# Side-chain swaps in a nanobody against a JAB domain protein

The target is a JAB domain-containing protein from the TACK group.

Target sequence: MDLLKHETEKVHPVEACALLFGTCSQNNLLILQQIVIAPNRLQSAVKFEIDPTTVVKALTKAEEAGLDFIGLFHSHPAPAVPSSTDLKFMKLWGDILWLIMSSTECKLAAYQLNNDILKEVTIRIG

Starting nanobody, numbered sequentially along the chain: QVQLVESGGGLVQAGDSLRLSCAASGRTLITPSMAWFRQAPGKEREFVAAIRWADGVTYYADSVRGRFTISKDNAKNTVNLRMNSLKSEDTAIYYCAADLQPILDDDIPPEYFAYWGQGTQVTVSS

Folding the sequences together gives this model.
């Protein structure tokens, strides 16, 4: 949590990005266990592409630790709700977890996109 | 972890057609981008074709455009490469590759891809 908040503030208004690793439990609960800060190659508040070398390194390390890629984090200078631009890119990534932080409101929300239907999901910290 | 297994390689005559297949499997099967690369003896691995899983957008190297067709089969989690009008210059080991980022442009270096198959030999004789 604090890591994501600090990274969001550091790069504002450019979108902060991170890869999320963890596990899926028996009750379809996603357990976030590792976060890898992943600079947005495009240096944009509205678009993102993560550096491929960062992705490959993070995947290798996560697999060695027995963790799966479960989703992405990004921030934007707006409410913690996907923009229309975000939705276009989210559709390309498949059915993953999205954590979105409002850099202006310091609020975090989680979403999943299932069959092009966006649903907010509950975050438990604990 | 994603595992990629290629099949369909072989020896053919110039002008012939050949179809390669790449089956993807794994515990967390998130492969927004899948591609074919090839490596001829004494040369560096080069991009051949790629497909974006979510919307089916395709990309081709100039050397194969109009002759090769990349396609996907959602039910089998496979990507296929149909190679028509084969030339001796097409002789190479063909590698399937996958990554968790969707492809956004057409000049794709191998470093973009986190997962690789073992390769399948295609030999085109005169």
């Amino acid at each position: 949590m604090d890591l994501l908040k600090h990274e969001t503030e550091k790069v504002h208004p450019v979108e902060a990005c991170a890869l999320l690793f963890g596990t899926c439990s028996q009750n379809n609960l996603l357990i976030l266990q590792q976060i890898v800060i992943a600079p947005n190659r495009l240096q944009s508040a509205v678009k993102f592409e993560i550096d491929p070398t960062t992705v490959v390194k993070a995947l290798t390390k996560a697999e060695e630790a027995g963790l799966d890629f479960i989703g992405l984090f990004h921030s934007h200078p707006a409410p913690a709700v996907p923009s229309s631009t975000d939705l276009k890119f989210m559709k390309l990534w498949g059915d993953i977890l999205w954590l979105i932080m409002s850099s202006t409101e310091c609020k975090l929300a989680a979403y999943q996109l299932n069959n092009d239907i966006l649903k907010e999901v509950t975050i438990r910290i604990g | 972890q994603v595992q990629l297994v290629e099949s369909g390689g072989g020896l053919v005559q110039a002008g012939d057609s050949l179809r390669l297949s790449c089956a993807a499997s794994g515990r967390t099967l998130i492969t927004p981008s899948m591609a074919w690369f090839r490596q001829a003896p004494g040369k560096e691995r080069e991009f051949v074709a790629a497909i974006r899983w979510a919307d089916g957008v395709t990309y081709y190297a100039d050397s194969v455009r109009g002759r090769f067709t990349i396609s996907k089969d959602n039910a089998k989690n496979t990507v296929n490469l149909r190679m028509n009008s084969l030339k001796s210059e097409d002789t190479a080991i063909y590698y399937c590759a996958a990554d968790l980022q969707p492809i956004l442009d057409d000049d794709i270096p191998p470093e973009y891809f986190a997962y690789w198959g073992q390769g399948t030999q295609v030999t085109v004789s005169s």

Every structure and outcome here is a computer prediction, and none has been tested in the laboratory.

## The CDR1 and CDR2 side

Step 1. In the binder's CDR2, D55 only grazes the target's L92. What does D55E do?

Prediction: It underperforms the starting design in silico. The swap keeps the charge and adds one carbon, yet the complex can no longer be modelled reliably. So faint a contact does not explain this, and D55 stays.

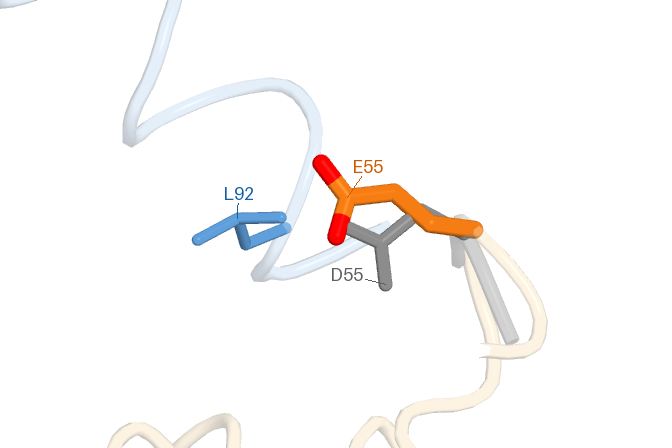
D55E near L92, with the old side chain gray, the new one orange and target residues blue. These views use one predicted model apiece and draw its polar contacts as dashes; the discussion ignores those that don't recur across predictions.

Step 2. In CDR1, L29 has no lasting partner, while P32 rests against the target's W93. How do L29S and P32A fare together?

Prediction: A gain, and this design becomes the current lead. S29 meets the target's D95 through a backbone-to-backbone hydrogen bond, and A32 still touches W93. The binder's R27 trades its salt bridge with target D68 for a hydrogen bond to the backbone of target F69. Removing proline's constraint may let the loop settle differently, though neither swap is tested alone.

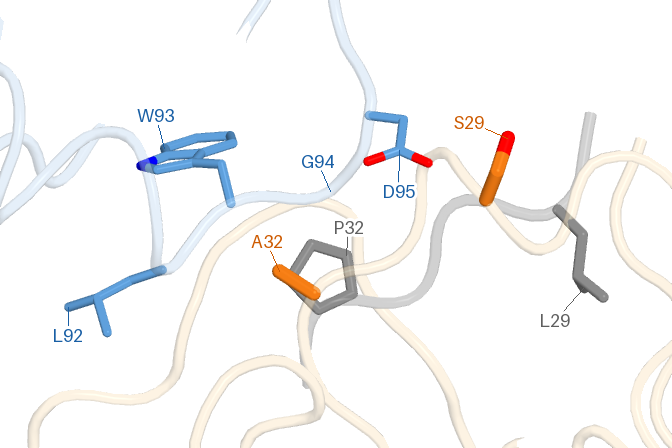
L29S and P32A beside target L92, W93, G94 and D95.

Step 3. T31 in CDR1 brushes the target's G94, and P109 in CDR3 holds no target residue. What follows from T31V with P109R?

Prediction: The pair outperforms the current lead in silico and is carried forward. V31 still only brushes G94, and R109 finds no partner. Elsewhere, binder L104 settles against target E49, and binder Y112 against target T53. The effect may be indirect, through loop shape, and cannot be assigned to either swap.

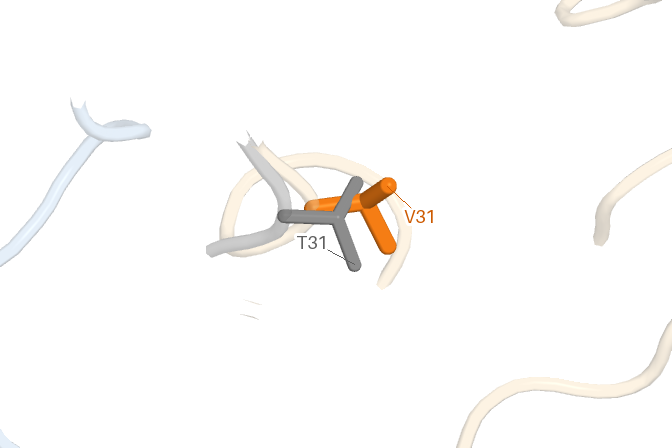
T31V, with no target residue near enough to draw.

## The surface around the target's L59 and W93

Step 4. In CDR3, L100 lies against the target's V55, L59 and F69, and A114 against its V56. What happens with L100T and A114W?

Prediction: A loss. T100 keeps only F69. W114 spreads over V56, L59, T60 and E63 and hydrogen-bonds to E63, but binder Y115 loses L59 and E63, and binder Q101 loses its bond to the backbone of target I50. Threonine probably covers this hydrophobic patch poorly, while tryptophan may displace Y115.

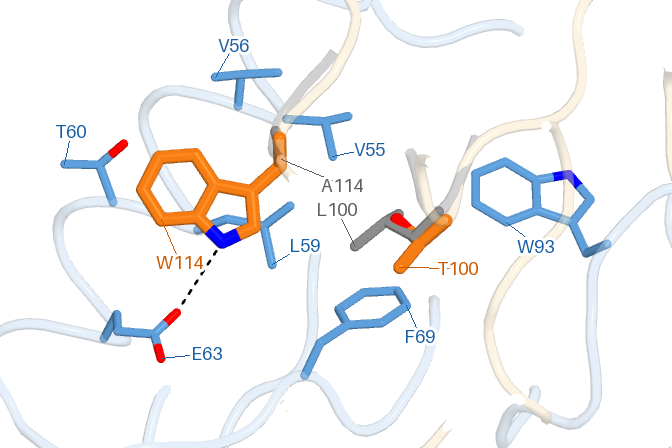
L100T and A114W among target V55, V56, L59, E63 and F69.

Step 5. In CDR1, I30 touches the target's I96 and A32 its W93. What is the effect of I30Y with A32L?

Prediction: This variant underperforms in silico. Y30 moves to the target's L59 and F69, bonding to the F69 backbone, while L32 stays on W93. Binder R27 returns to its D68 salt bridge, and both backbone-directed bonds from step 2 disappear. The added bulk seems to push CDR1 out of position.

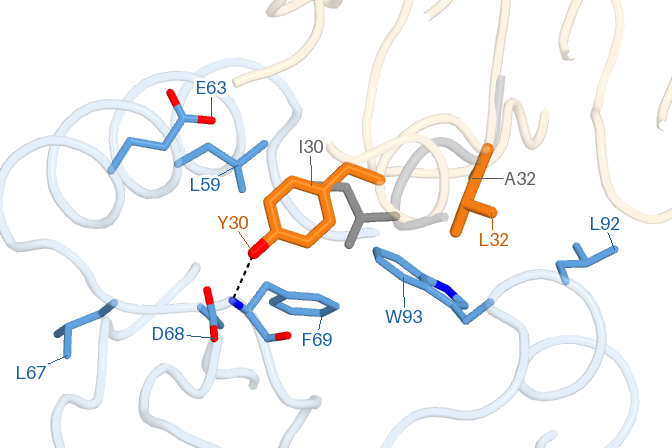
I30Y and A32L near target L59, F69 and W93, with the old binder laid onto the new pose.

Step 6. In CDR3, P102 sits against the target's L92 and W93, and Y112 against its P52 and T53. Where do P102W and Y112S take the design?

Prediction: To a large loss, with no dependable placement of the binder. Tryptophan may not fit where the compact proline does, and serine cannot cover the surface that a tyrosine ring covers. Either could be responsible.

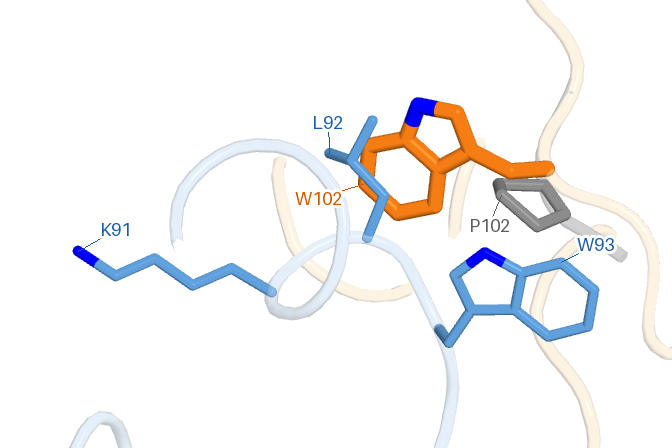
P102W by target K91, L92 and W93, with the variant laid onto the earlier pose.

## CDR3 and its neighbouring loops

Step 7. D107 in CDR3 has no regular contact with the target. Does D107Y make a difference?

Prediction: Essentially none, so the current lead stands. Y107 finds no partner either, although binder Q101 picks up target V55. An aromatic ring presumably adds little when it has nothing to lie against.

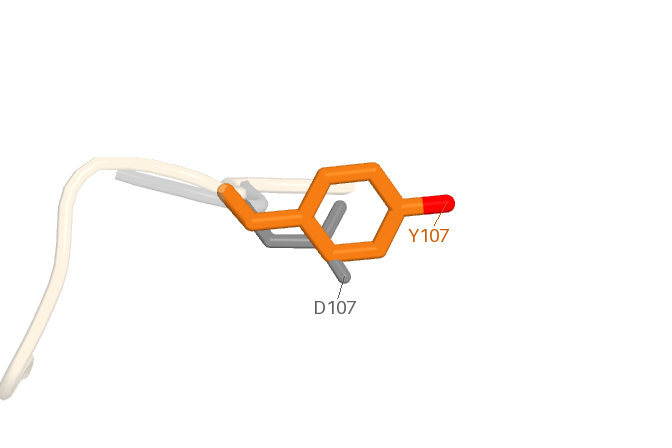
D107Y, with no target residue within drawing range.

Step 8. A54 in CDR2 touches the target's L92, and Y112 in CDR3 covers its P52 and T53. How does A54L with Y112F compare?

Prediction: It comes out as a loss. L54 touches target W93 instead of L92, and F112, lacking the hydroxyl, keeps P52 but lets go of T53. Both swaps give up a contact, so either may contribute.

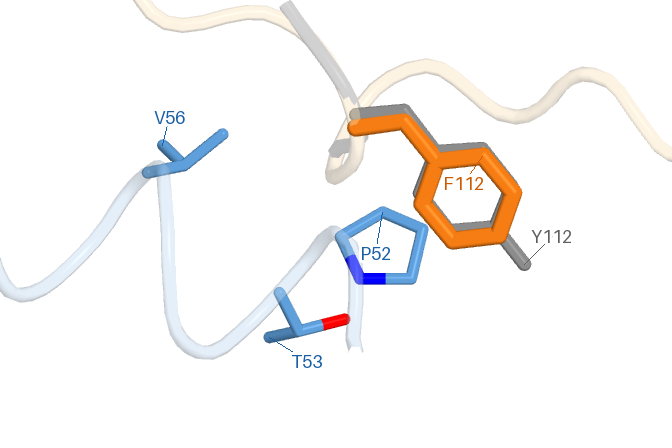
Y112F beside target P52, T53 and V56.

Step 9. In CDR3, Q101 hydrogen-bonds to the backbone of the target's I50 and touches its W93, while P102 contacts L92 and W93. What comes of Q101F with P102W?

Prediction: The design underperforms by a wide margin in silico. F101 reaches the target's V55, L72 and W93 but cannot make glutamine's side-chain hydrogen bond, and W102 retains only W93. In CDR1, S29 and A32 lose their partners. The two large rings may lever that loop away.

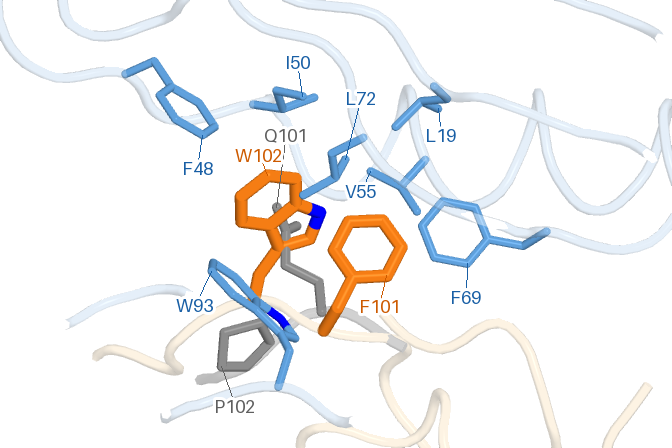
Q101F and P102W among target I50, V55, L72 and W93.

Step 10. A114 in CDR3 leans on the target's V56. What about A114S?

Prediction: A draw, and alanine is kept. S114 only skims V56 and target L59. Loosening this contact costs nothing evident, which suggests that it contributes little.

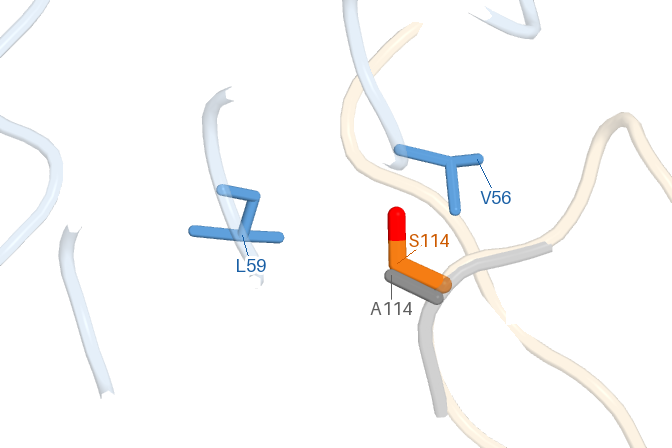
A114S next to target V56 and L59.

Step 11. V31 in CDR1 grazes the target's G94, and Q101 in CDR3 bonds to the I50 backbone and touches W93. How do V31H and Q101F perform?

Prediction: The loss is large. H31 has no lasting partner, and F101 contacts I50, V55 and W93 without the hydrogen bond. Binder R27 and S29 lose their bonds to the target backbone. Both designs carrying Q101F fare badly, which points to a need for glutamine's polar tip, although the swap is never isolated.

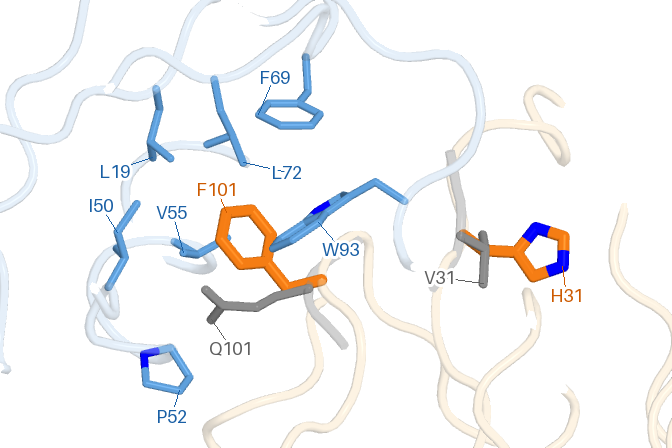
Q101F and V31H, with target I50, V55, F69 and W93.

Step 12. L104 in CDR3 lies along the target's E49. What changes with L104N?

Prediction: The variant runs level with the current lead, which keeps its leucine. N104 hydrogen-bonds to E49. Glutamate offers both a short carbon chain and a charged tip, so nonpolar and polar partners may suit it about equally.

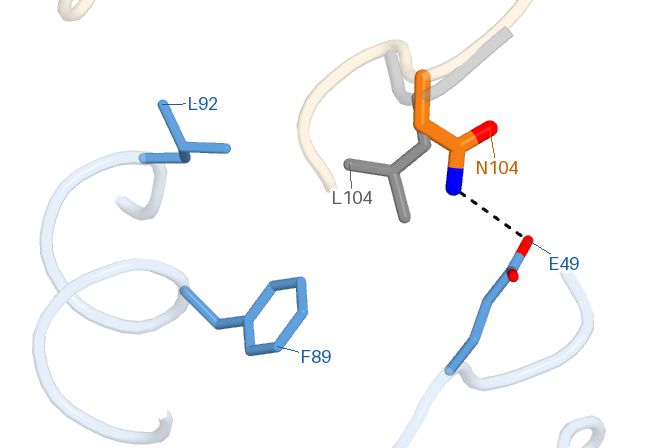
L104N near target E49, F89 and L92.

## The span from the target's P52 to D95

Step 13. R52 in CDR2 rests on the target's L92, and E111 in CDR3 lightly touches its T53 and V56. What do R52M and E111Y bring?

Prediction: A loss. M52 keeps L92 and Y111 reaches target P52, but binder Y112 loses T53 and binder Y115 loses E63. The new ring may shift the end of CDR3, although removing two charges could also matter.

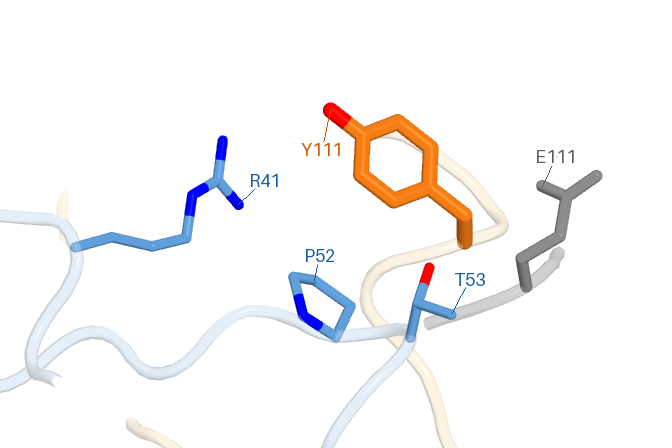
E111Y beside target R41, P52 and T53.

Step 14. A32 in CDR1 meets the target's W93, and L100 in CDR3 meets its V55, L59 and F69. How does the design respond to A32Y and L100W?

Prediction: It falls far behind in silico, and the modelled complex is too uncertain to read contacts from. Crowding is a plausible cause, since both positions already touch the target with smaller side chains.

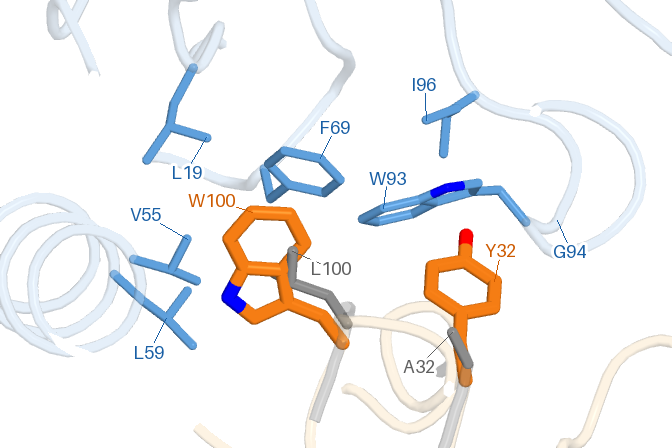
A32Y and L100W among target V55, L59, F69 and W93.

Step 15. S29 in CDR1 touches the target's D95 and bonds to it backbone to backbone. What does S29F do?

Prediction: No appreciable change, and serine stays. F29 preserves both interactions, as a main-chain bond needs no particular side chain. Since a bulky residue works here too, the gain in step 2 is unlikely to come simply from shrinking position 29.

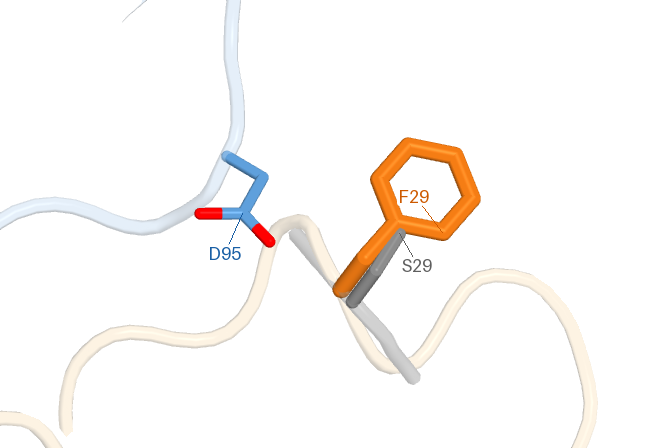
S29F against target D95.

Step 16. D99 in CDR3 sits at the fringe of the target's V55 and V56. How does D99M fare?

Prediction: It outperforms the current lead in silico and takes its place. M99 lies against target P52, while binder Y115 eases off target E63 but keeps its hydrogen bond. A flexible, uncharged side chain probably suits these nonpolar surroundings better than a carboxylate, and methionine is long enough to reach the proline.

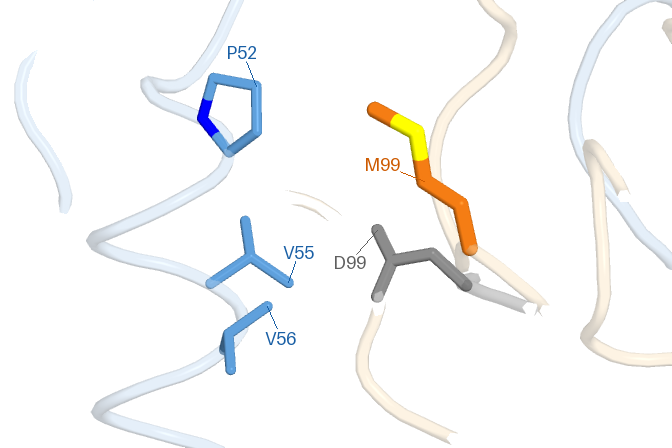
D99M by target P52, V55 and V56.

Step 17. R52 in CDR2 contacts the target's L92, and M99 in CDR3 its P52. What results from R52Y with M99L?

Prediction: A large loss, so neither is kept. Both new residues lack a stable partner, and binder A54 also leaves L92. Arginine and methionine both reach L92 from position 52, so a long, flexible chain may matter there. Leucine at 99 may be too short for P52, though the two effects cannot be separated.

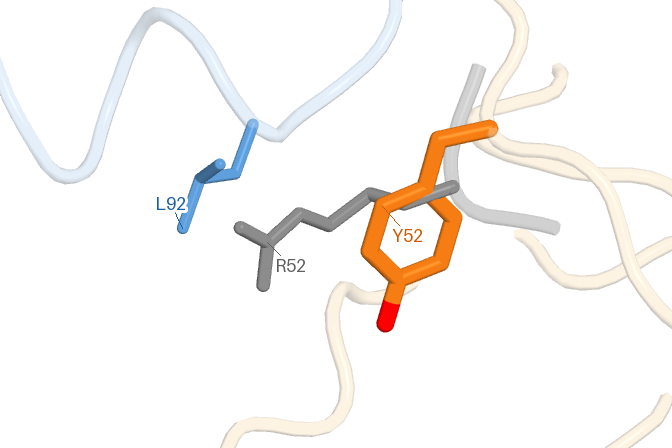
R52Y near target L92.

## The whole interface

The best design is the one from step 16, carrying L29S, T31V, P32A, D99M and P109R. It far outperforms the starting nanobody in silico, with moderate confidence in the predicted interface.

Final sequence: QVQLVESGGGLVQAGDSLRLSCAASGRTSIVASMAWFRQAPGKEREFVAAIRWADGVTYYADSVRGRFTISKDNAKNTVNLRMNSLKSEDTAIYYCAAMLQPILDDDIRPEYFAYWGQGTQVTVSS

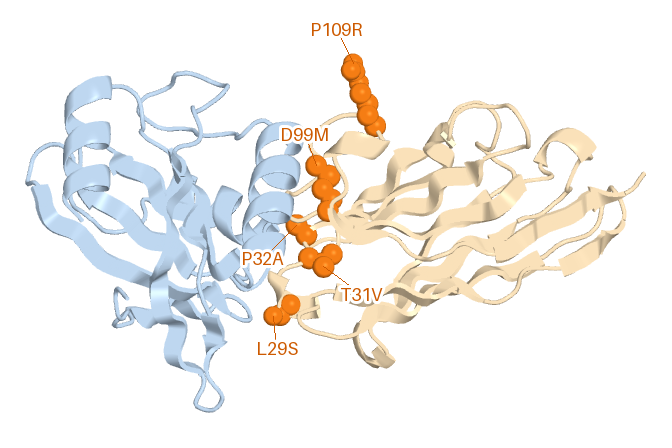
The final complex, with the target pale blue, the binder pale orange and the changed side chains as orange spheres.

The predictions favor a binder whose CDR3 covers the target's nonpolar surface with well-fitted side chains: methionine at 99 for P52, leucine at 100 for V55, L59 and F69, and proline at 102 for L92 and W93. Glutamine at 101 supplies a hydrogen bond to the target's I50 backbone. Tyrosine at 112 covers the target's P52 and T53, and tyrosine at 115 links its L59 and E63.

In CDR1, the models favor a small residue at 32 against target W93, isoleucine at 30 against target F69 and I96, and hydrogen bonds from binder positions 27 and 29 to the backbone of target F69 and D95. In CDR2, they favor keeping R52 and A54 against target L92, with aspartate at 55. Binder positions 29, 104, 107 and 114 each tolerate the single swap tried.

The predictions argue against large rings at binder positions 32 and 100 to 102, and against new contacts that cost existing hydrogen bonds. Those warnings come from paired swaps, so they are less certain for any one position.